# Designing a nanobody against a NUDIX hydrolase

The starting design is a 124-residue nanobody that sits across a strand and a neighbouring helix of its target, a NUDIX family hydrolase from Butyrivibrio crossotus. Nothing here is measured: every structure and every effect on binding is a computed prediction.

Target sequence: MQIEIEIDNYISFDTFKERKAARAIIKDGDRFLLVRGPEGDFKFPGGGQENGENLSKTLCREVMEETGYEIAGGTIRDFGTVKELRKKTGTVVMLSHYFTCCVTGKSEVHNGDYVPVWLTLKEAFAINSGIKDYEKFPWVLRENYVMEYLLHNRHV

Starting nanobody: EVQLVESGGGLVQPGGSLTLSCAASGFISSPSSRAWYRQAPGKKRELVAGINYLETTDYMDSVKGRFTISRDNAKNSVYLQMNSLRAEDTAVYYCATPGPRITSSLSESKFDLWGQGTLVTVSS

Here is the predicted structure of the unmutated complex.
């Protein structure tokens, strides 16, 4: 899976701030580990790469921080990328790498702004689809694309 | 691979109506833009109608008030309702989408996936 999302009024400049992110697709039966944000939206656990990290380290850190789950060693597999071209203060290119992986254990260490939830993608996609202001909430467009892609390709 | 298949073209008298349909044979995301283009013999291909992921519609001036673009995301389909047809509407009509790209632009250069076209002939 490779996709480019271009938000309205995006202006290309000579200088881009590029950020990389790692995001986890974690399945158990029909349910996926997601995080619920303050707007009631659902996201795959993940976030931006920090200095000194490779993407596997970023993935493990963000999943632990947001959900309290530990990723099972040797289960991380490339799934795809989403490149986002956004209008913000300065030009930002976000390159999100999505990985499939499994989790083994949980400790109660998580960010207070997100609530980990095991949920079907059909339910999560339906709720997120009520959020139409993609200028204000552009990550909903990214997450909904990945959810819809997975729903179409159910043998992942 | 994804294929776009147009249907609903044919011969119609001036003042008549046609509905064009376009179905996708694979995954195209619900918010992805959809457009209808047309090409008459000896002319450039031109945007007839488009709808983007913000549900903003755009129409060429000569079809405003006569043509309506709509889509059904559950059926992965886009439609063009053509009313009050005129001889100058005679063309091959193409369905198009950006493919693996989501953009608010309806510029032809952003559209990577095209159908084979369906002929509309408006004559007495």
């Amino acid at each position: 899976m490779q996709i480019e999302i271009e938000i309205d009024n995006y202006i290309s400049f000579d200088t881009f701030k590029e950020r990389k992110a790692a995001r986890a697709i974690i399945k158990d039966g029909d349910r996926f580990l997601l995080v619920r944000g303050p707007e009631g939206d659902f996201k795959f656990p993940g976030g931006g790469q920090e200095n000194g990290e490779n993407l596997s380290k970023t993935l493990c850190r963000e999943v632990m921080e947001e959900t309290g789950y530990e990723i099972a060693g040797g289960t991380i597999r490339d799934f795809g990328t989403v490149k986002e071209l956004r209008k913000k203060t300065g030009t930002v290119v976000m390159l999100s790498h999505y990985f499939t992986c499994c989790v083994t254990g949980k400790s109660e260490v998580h960010n207070g702004d997100y609530v980990p939830v095991w949920l079907t993608l059909k339910e999560a996609f339906a709720i997120n689809s009520g959020i139409k202001d993609y200028e204000k909430f552009p990550w909903v467009l990214r997450e909904n694309y990945v959810m819809e892609y997975l729903l179409h390709n159910r043998h992942v | 691979e994804v294929q776009l298949v147009e249907s609903g073209g044919g011969l119609v008298q001036p003042g008549g109506s046609l509905t064009l349909s376009c179905a996708a044979s694979g995954f195209i995301s619900s918010p992805s833009s959809r457009a209808w283009y047309r090409q008459a013999p000896g002319k450039k291909r031109e945007l007839v109608a488009g709808i983007n992921y913000l549900e903003t519609t755009d129409y060429m001036d000569s079809v405003k008030g006569r043509f309506t673009i709509s889509r059904d995301n559950a059926k992965n389909s886009v439609y063009l309702q053509m009313n009050s047809l005129r001889a100058e509407d005679t063309a091959v009509y193409y369905c198009a989408t950006p493919g693996p790209r989501i953009t608010s632009s309806l510029s032809e250069s952003k559209f990577d996936l095209w159908g084979q076209g369906t002929l509309v002939t408006v004559s007495s």

Numbering runs sequentially along each chain, rather than by an antibody scheme. In the binder's first binding loop, CDR1, Phe27 rests against the target helix at Tyr145, Glu148, Tyr149 and His152, while Ser30 hydrogen-bonds to Glu148. In CDR2, Tyr53 lies against the target's Tyr134 and Leu141. CDR3 follows the target strand, where its Ile102 makes backbone hydrogen bonds with Glu4 and Glu6. Each round alters the best design so far.

1. Is changing the binder's Pro100 to Asn, in CDR3, deleterious to binding? No, it is predicted to be advantageous. Proline only grazes the target's Gln2, Ile3 and Glu4, whereas asparagine makes a backbone hydrogen bond with target Glu6. The binder shifts, and its Ile102 and Thr103 gain hydrogen bonds to target Asp8, although its Lys110 loses a salt bridge to Glu6. Proline lacks a backbone NH, so replacing it plausibly helps the loop pair with a strand. Asn100 is carried forward.

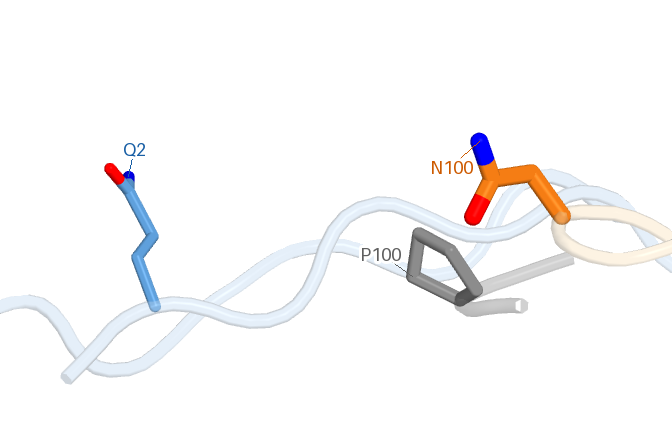
Pro100 to Asn is shown with the old side chain in gray, the new one in orange and the target's Gln2 in blue. In every panel, a dashed line is a polar contact in that particular model; the text follows the consensus of the predictions, so the two can differ.

2. What is your best estimate: does Gly99 to Arg, in CDR3, strengthen, weaken or preserve binding? It preserves it, by the computed estimate. Glycine has no lasting contact, and arginine only brushes the target's Ile3. The binder shifts, with its Asn100 trading a backbone bond to target Glu6 for one to Glu4, and the gains and losses seem to cancel. The best design so far is unchanged.

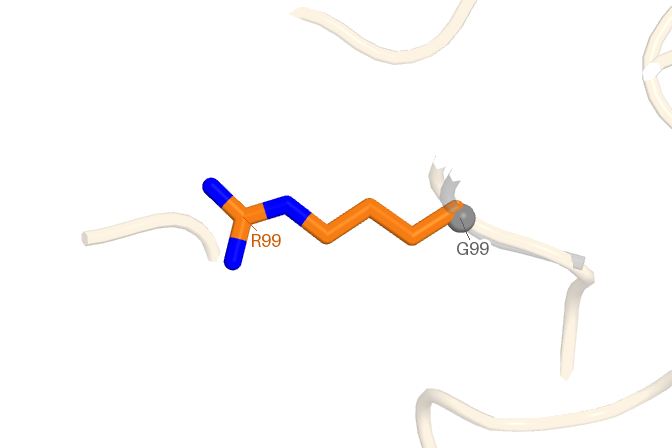
Gly99 to Arg is shown with no target residue close enough to draw.

3. How would binding shift if CDR2 took on both Tyr53 to Asn and Glu55 to Asp? It is predicted to weaken greatly. The tyrosine lies against the target's Tyr10, Tyr134 and Leu141, while asparagine scarcely reaches the latter two. Glu55 has no steady partner, and aspartate only skims target Lys132. Losing the ring's broad surface is a likely cause, but the binder also moves and the two substitutions cannot be separated. Neither is kept.

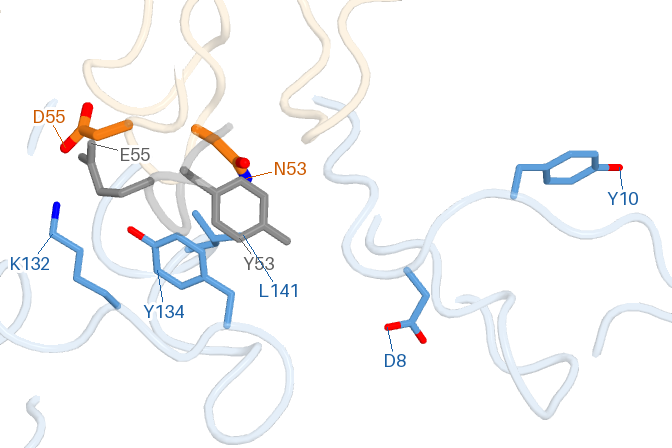
Tyr53 to Asn and Glu55 to Asp are shown with the target's Tyr10, Lys132, Tyr134 and Leu141.

4. What are Gly99 to Arg and Arg101 to Ile, together in CDR3, likely to do to binding? Enhance it, the prediction says. Arg101 forms salt bridges with the target's Glu6 and Asp8; isoleucine gives these up and lies against Glu4 and Glu6. Arg99 again only brushes target Ile3. As the binder resettles, its Tyr53 bonds to the Glu6 backbone and its Leu54 meets target Glu135. Round 2 tests Arg99 alone, so the difference points to Ile101, whose branching near the backbone may favor a strand-like shape. Both substitutions are carried forward.

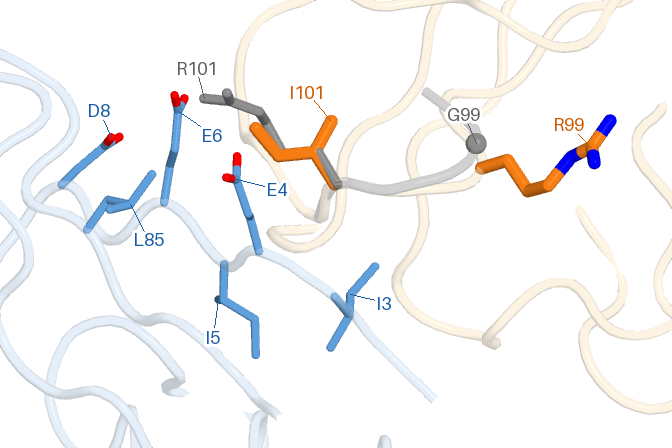
Arg101 to Ile and Gly99 to Arg are shown with the target's Ile3, Glu4, Glu6 and Asp8.

5. Is changing the binder's Ile101 to Tyr deleterious to binding? Yes, severely so in the prediction. Tyrosine stays against the target's Glu6 but leaves Glu4, and the binder's Ser104 loses hydrogen bonds to target Asp8 and Lys87. A long, flat ring may fit along this strand less well than a compact, branched side chain. Ile101 stays.

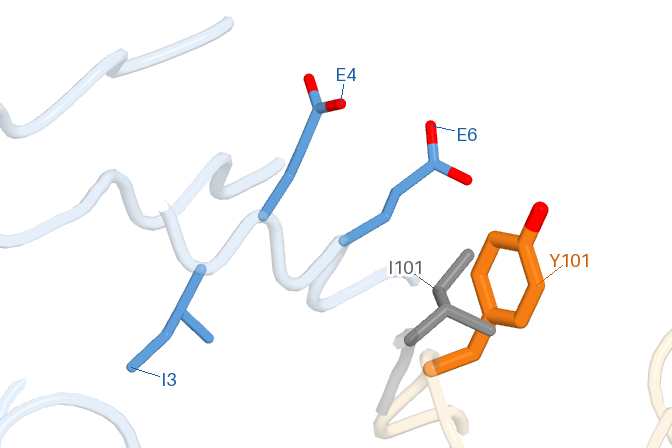
Ile101 to Tyr is shown with the target's Ile3, Glu4 and Glu6.

6. Would you estimate that Gly26 to His, in CDR1, strengthens, weakens or preserves binding? It preserves it, as modelled. Glycine just reaches the target's His152, and histidine finds no stable partner. The binder's Phe27 loses contact with target Tyr145 and Tyr149, and its Ile102 trades target Leu141 for Ile3, with little net effect. The substitution is not adopted.

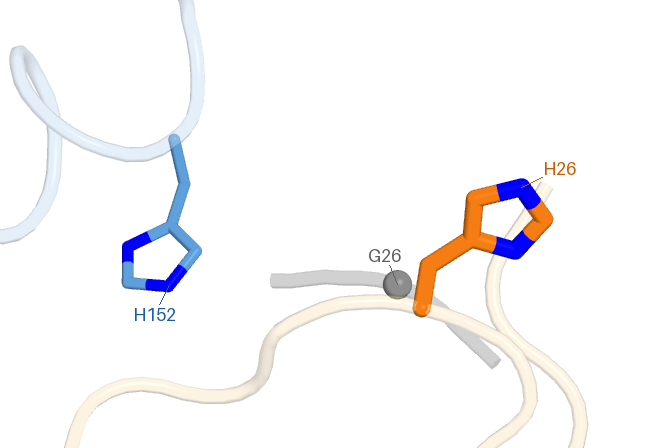
Gly26 to His is shown with the target's His152.

7. How would binding shift if CDR3 took on Ile102 to His? It would be expected to weaken sharply. Both residues make backbone bonds with the target's Glu4 and Glu6 and touch Ile5, but histidine loses isoleucine's contacts with Leu141 and Tyr145. This hydrophobic patch between strand and helix probably suits an aliphatic side chain better than a polar ring, even with the backbone pairing intact. Ile102 is retained.

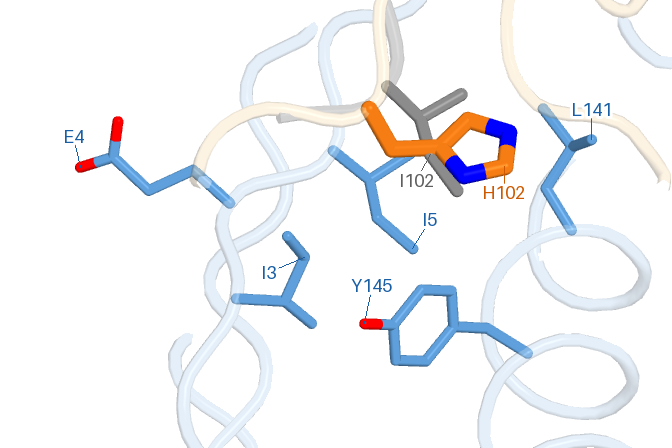
Ile102 to His is shown with the target's Ile3, Glu4, Ile5, Leu141 and Tyr145.

8. What's Ile101 to Phe, in CDR3, likely to do to binding? Diminish it greatly, according to the prediction. Phenylalanine keeps contact with the target's Glu4 but loses Glu6, and the binder's Ser104 again lets go of target Asp8 and Lys87. Neither aromatic residue spans both glutamates as isoleucine does, which suggests that the trouble lies in the ring's shape rather than tyrosine's hydroxyl. Ile101 stays.

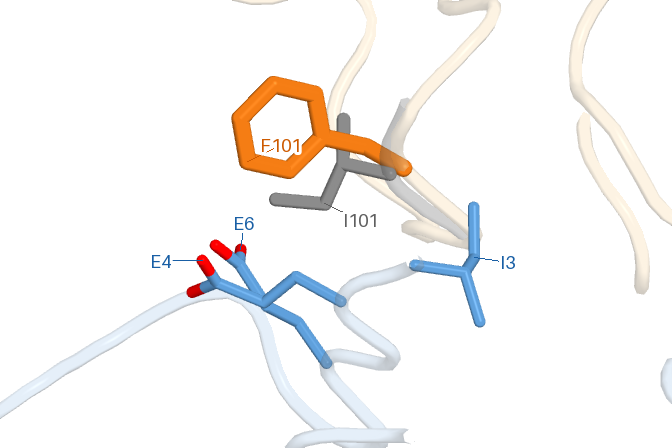
Ile101 to Phe is shown with the target's Ile3, Glu4 and Glu6.

9. Is Thr103 to Ile, in CDR3, deleterious to binding? No, it is predicted to be neutral. Isoleucine still rests on the target's Glu6 but cannot make threonine's hydrogen bond to it. The binder's Ser29 gains a bond to target Glu148, while its Ser104 loses the same bonds as in rounds 5 and 8, so that loss alone probably does not explain those setbacks. Thr103 remains.

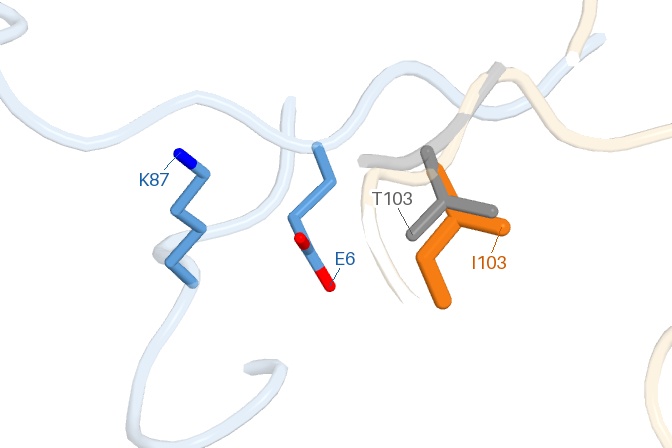
Thr103 to Ile is shown with the target's Glu6 and Lys87.

10. By your best estimate, do Phe27 to Tyr and Ser30 to Asp, together in CDR1, strengthen, weaken or preserve binding? They weaken it, by the computed estimate. Tyrosine gains a hydrogen bond to the target's Glu148 but loses phenylalanine's contact with Tyr145. Aspartate keeps serine's backbone bond to Glu148, yet replaces its side-chain bond with a negative charge beside that glutamate. Repulsion is a plausible cause, though neither substitution is tested alone. Both are dropped.

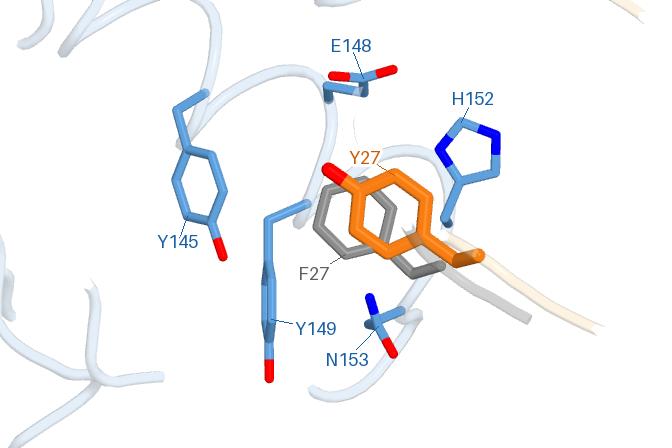
Phe27 to Tyr is shown with the target's Tyr145, Glu148, Tyr149 and His152.

11. How would binding shift if CDR1 took on Phe27 to Tyr with Ser29 to Lys? Predicted binding falls steeply. Tyrosine again bonds to the target's Glu148, now losing both Tyr145 and Tyr149. Lysine keeps serine's contact with Tyr145 and also reaches target Ile3. Tyr27 is common to this round and the previous one, hinting that its hydroxyl disturbs the ring's seat on the helix, but Lys29 may share the blame. Neither is kept.

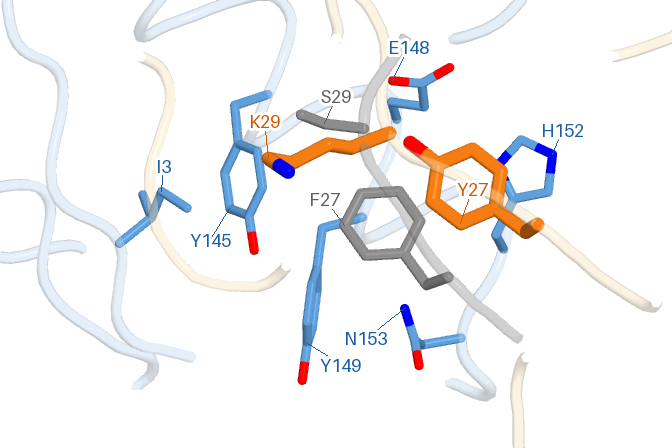
Phe27 to Tyr and Ser29 to Lys are shown with the target's Ile3, Tyr145, Glu148, Tyr149 and His152.

12. What's Tyr53 to Trp, in CDR2, likely to do to binding? It is expected to diminish it. Tryptophan still lies against the target's Tyr134 and Leu141 but lacks tyrosine's hydrogen bond to the Glu6 backbone. The binder's neighbouring Leu54 also parts from target Glu135. The bulkier ring may fit this space less comfortably, and Tyr53 stays.

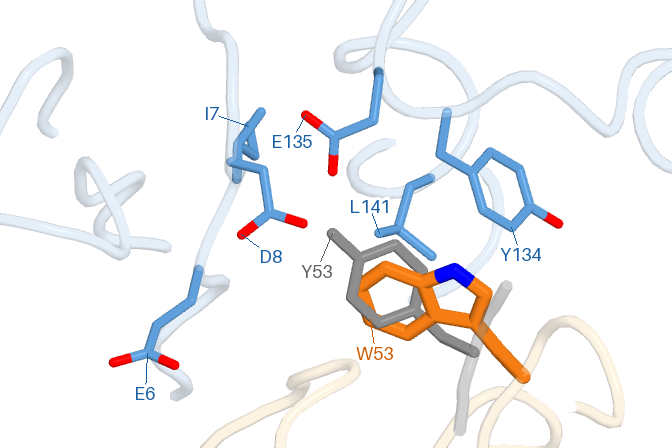
Tyr53 to Trp is shown with the target's Glu6, Tyr134, Glu135 and Leu141.

13. Is Arg99 to Ile, in CDR3, deleterious to binding? No, the modelled effect is neutral. Either side chain only grazes the target's Ile3, and no other contact changes. Glycine, arginine and isoleucine fare alike where compared, so this position seems to contribute little. Arg99 remains.

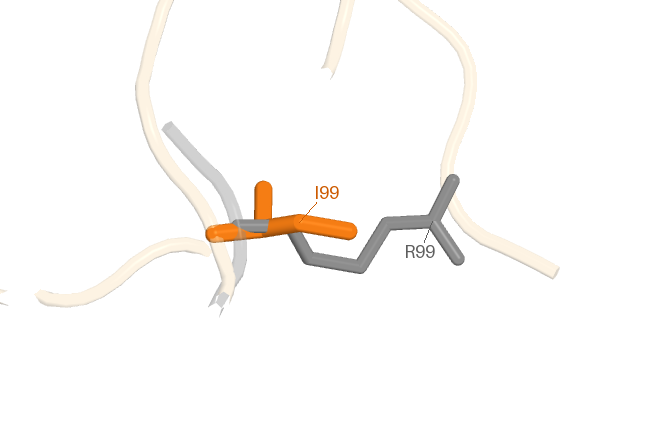
Arg99 to Ile is shown with no target residue near enough to draw.

14. Would you expect Pro31 to Ile, in CDR1, to strengthen, weaken or preserve binding? It strengthens it, by this prediction. Both residues touch the target's Leu141. The binder's Ser29 gains a hydrogen bond to target Glu148, its Leu54 moves from target Glu135 to Tyr134, and its Ile102 trades target Leu141 for Ile3. Its Tyr53 loses the bond to target Glu6, which therefore seems dispensable. Isoleucine may cover Leu141 better or relax the loop, but the contacts do not settle the cause. Ile31 is carried forward.

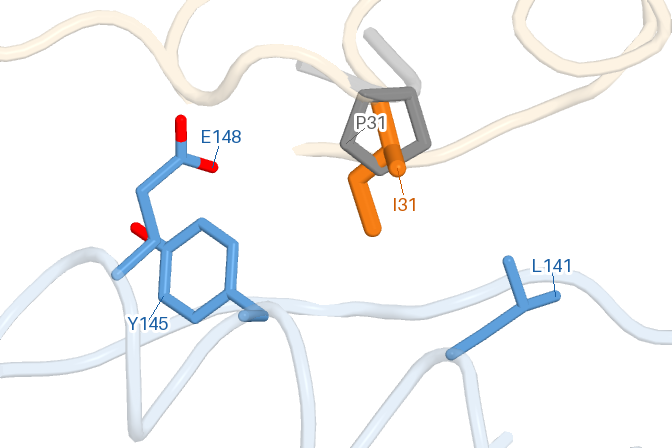
Pro31 to Ile is shown with the target's Leu141, Tyr145 and Glu148.

15. How would binding shift if CDR2 took on Thr57 to Ile? It is predicted to stay about the same. Neither residue makes lasting contact with the target, so the added hydrophobic surface presumably has nothing to cover. Thr57 remains.

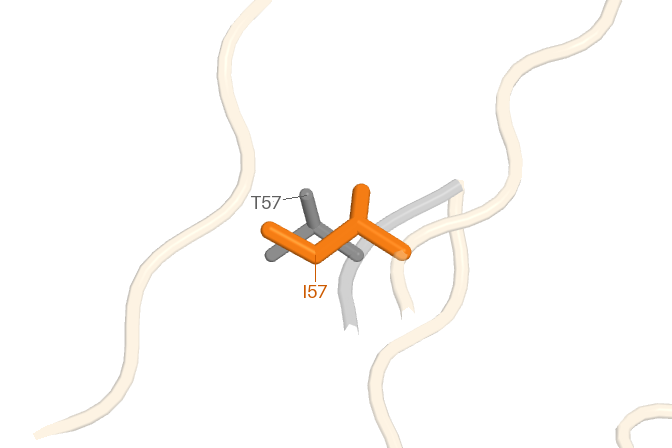
Thr57 to Ile is shown with no target residue close enough to appear.

16. What's Ser30 to Pro, in CDR1, likely to do to binding? Diminish it greatly, as computed. Serine hydrogen-bonds to the target's Glu148 through both backbone and side chain, whereas proline merely rests against it. Having neither an NH nor a hydroxyl, proline offers the carboxylate no donor, which probably accounts for the loss. Ser30 stays.

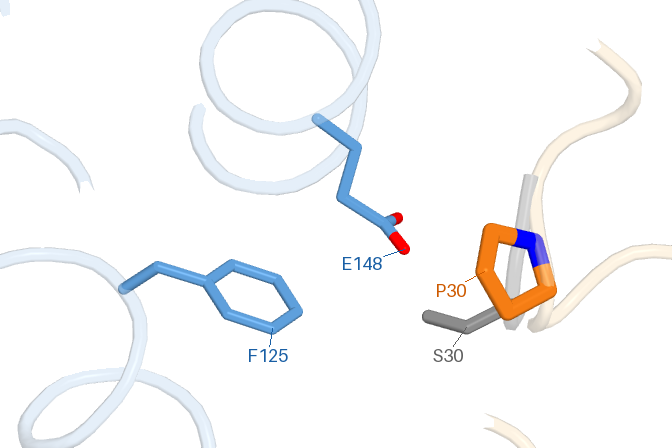
Ser30 to Pro is shown with the target's Phe125 and Glu148.

The best design overall comes from round 14 and carries Pro31 to Ile, Gly99 to Arg, Pro100 to Asn and Arg101 to Ile. It is predicted to bind far better than the start, and its interface is modelled with confidence.

Final nanobody: EVQLVESGGGLVQPGGSLTLSCAASGFISSISSRAWYRQAPGKKRELVAGINYLETTDYMDSVKGRFTISRDNAKNSVYLQMNSLRAEDTAVYYCATPRNIITSSLSESKFDLWGQGTLVTVSS

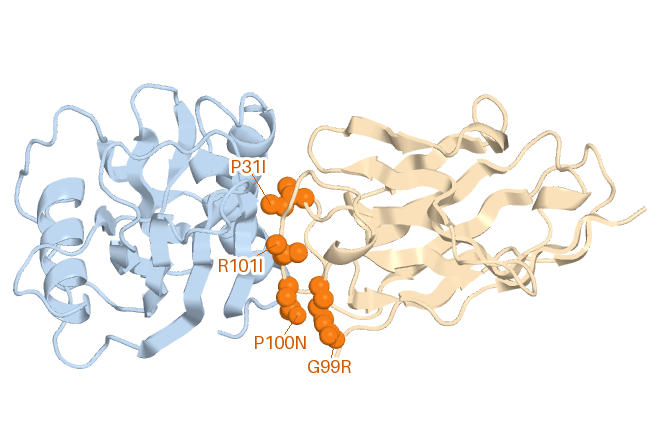
The final complex is shown with the target in pale blue, the binder in pale orange and the side chains that differ from the start as orange spheres.

Along the target strand at Glu4 and Glu6, the predictions favor backbone pairing with CDR3. That means asparagine rather than proline at binder position 100, and isoleucine rather than arginine or an aromatic ring at 101, despite the acidic neighbours. At 102 they favor hydrophobic isoleucine over histidine, reaching toward the target's Ile3, Ile5 and Tyr145.

Around the helix, they favor the binder's plain Phe27 ring, a small hydrogen-bond donor such as Ser30 facing target Glu148, and aliphatic Ile31 on target Leu141. The binder's Tyr53 is the preferred ring against target Tyr134 and Leu141. Binder positions 26, 57, 99 and 103 appear indifferent to the substitutions tried. The predictions argue against proline at 30 and tryptophan at 53 and, less certainly because they are tested only in pairs, against tyrosine at 27, lysine at 29, a negative charge at 30 and a small polar residue at 53.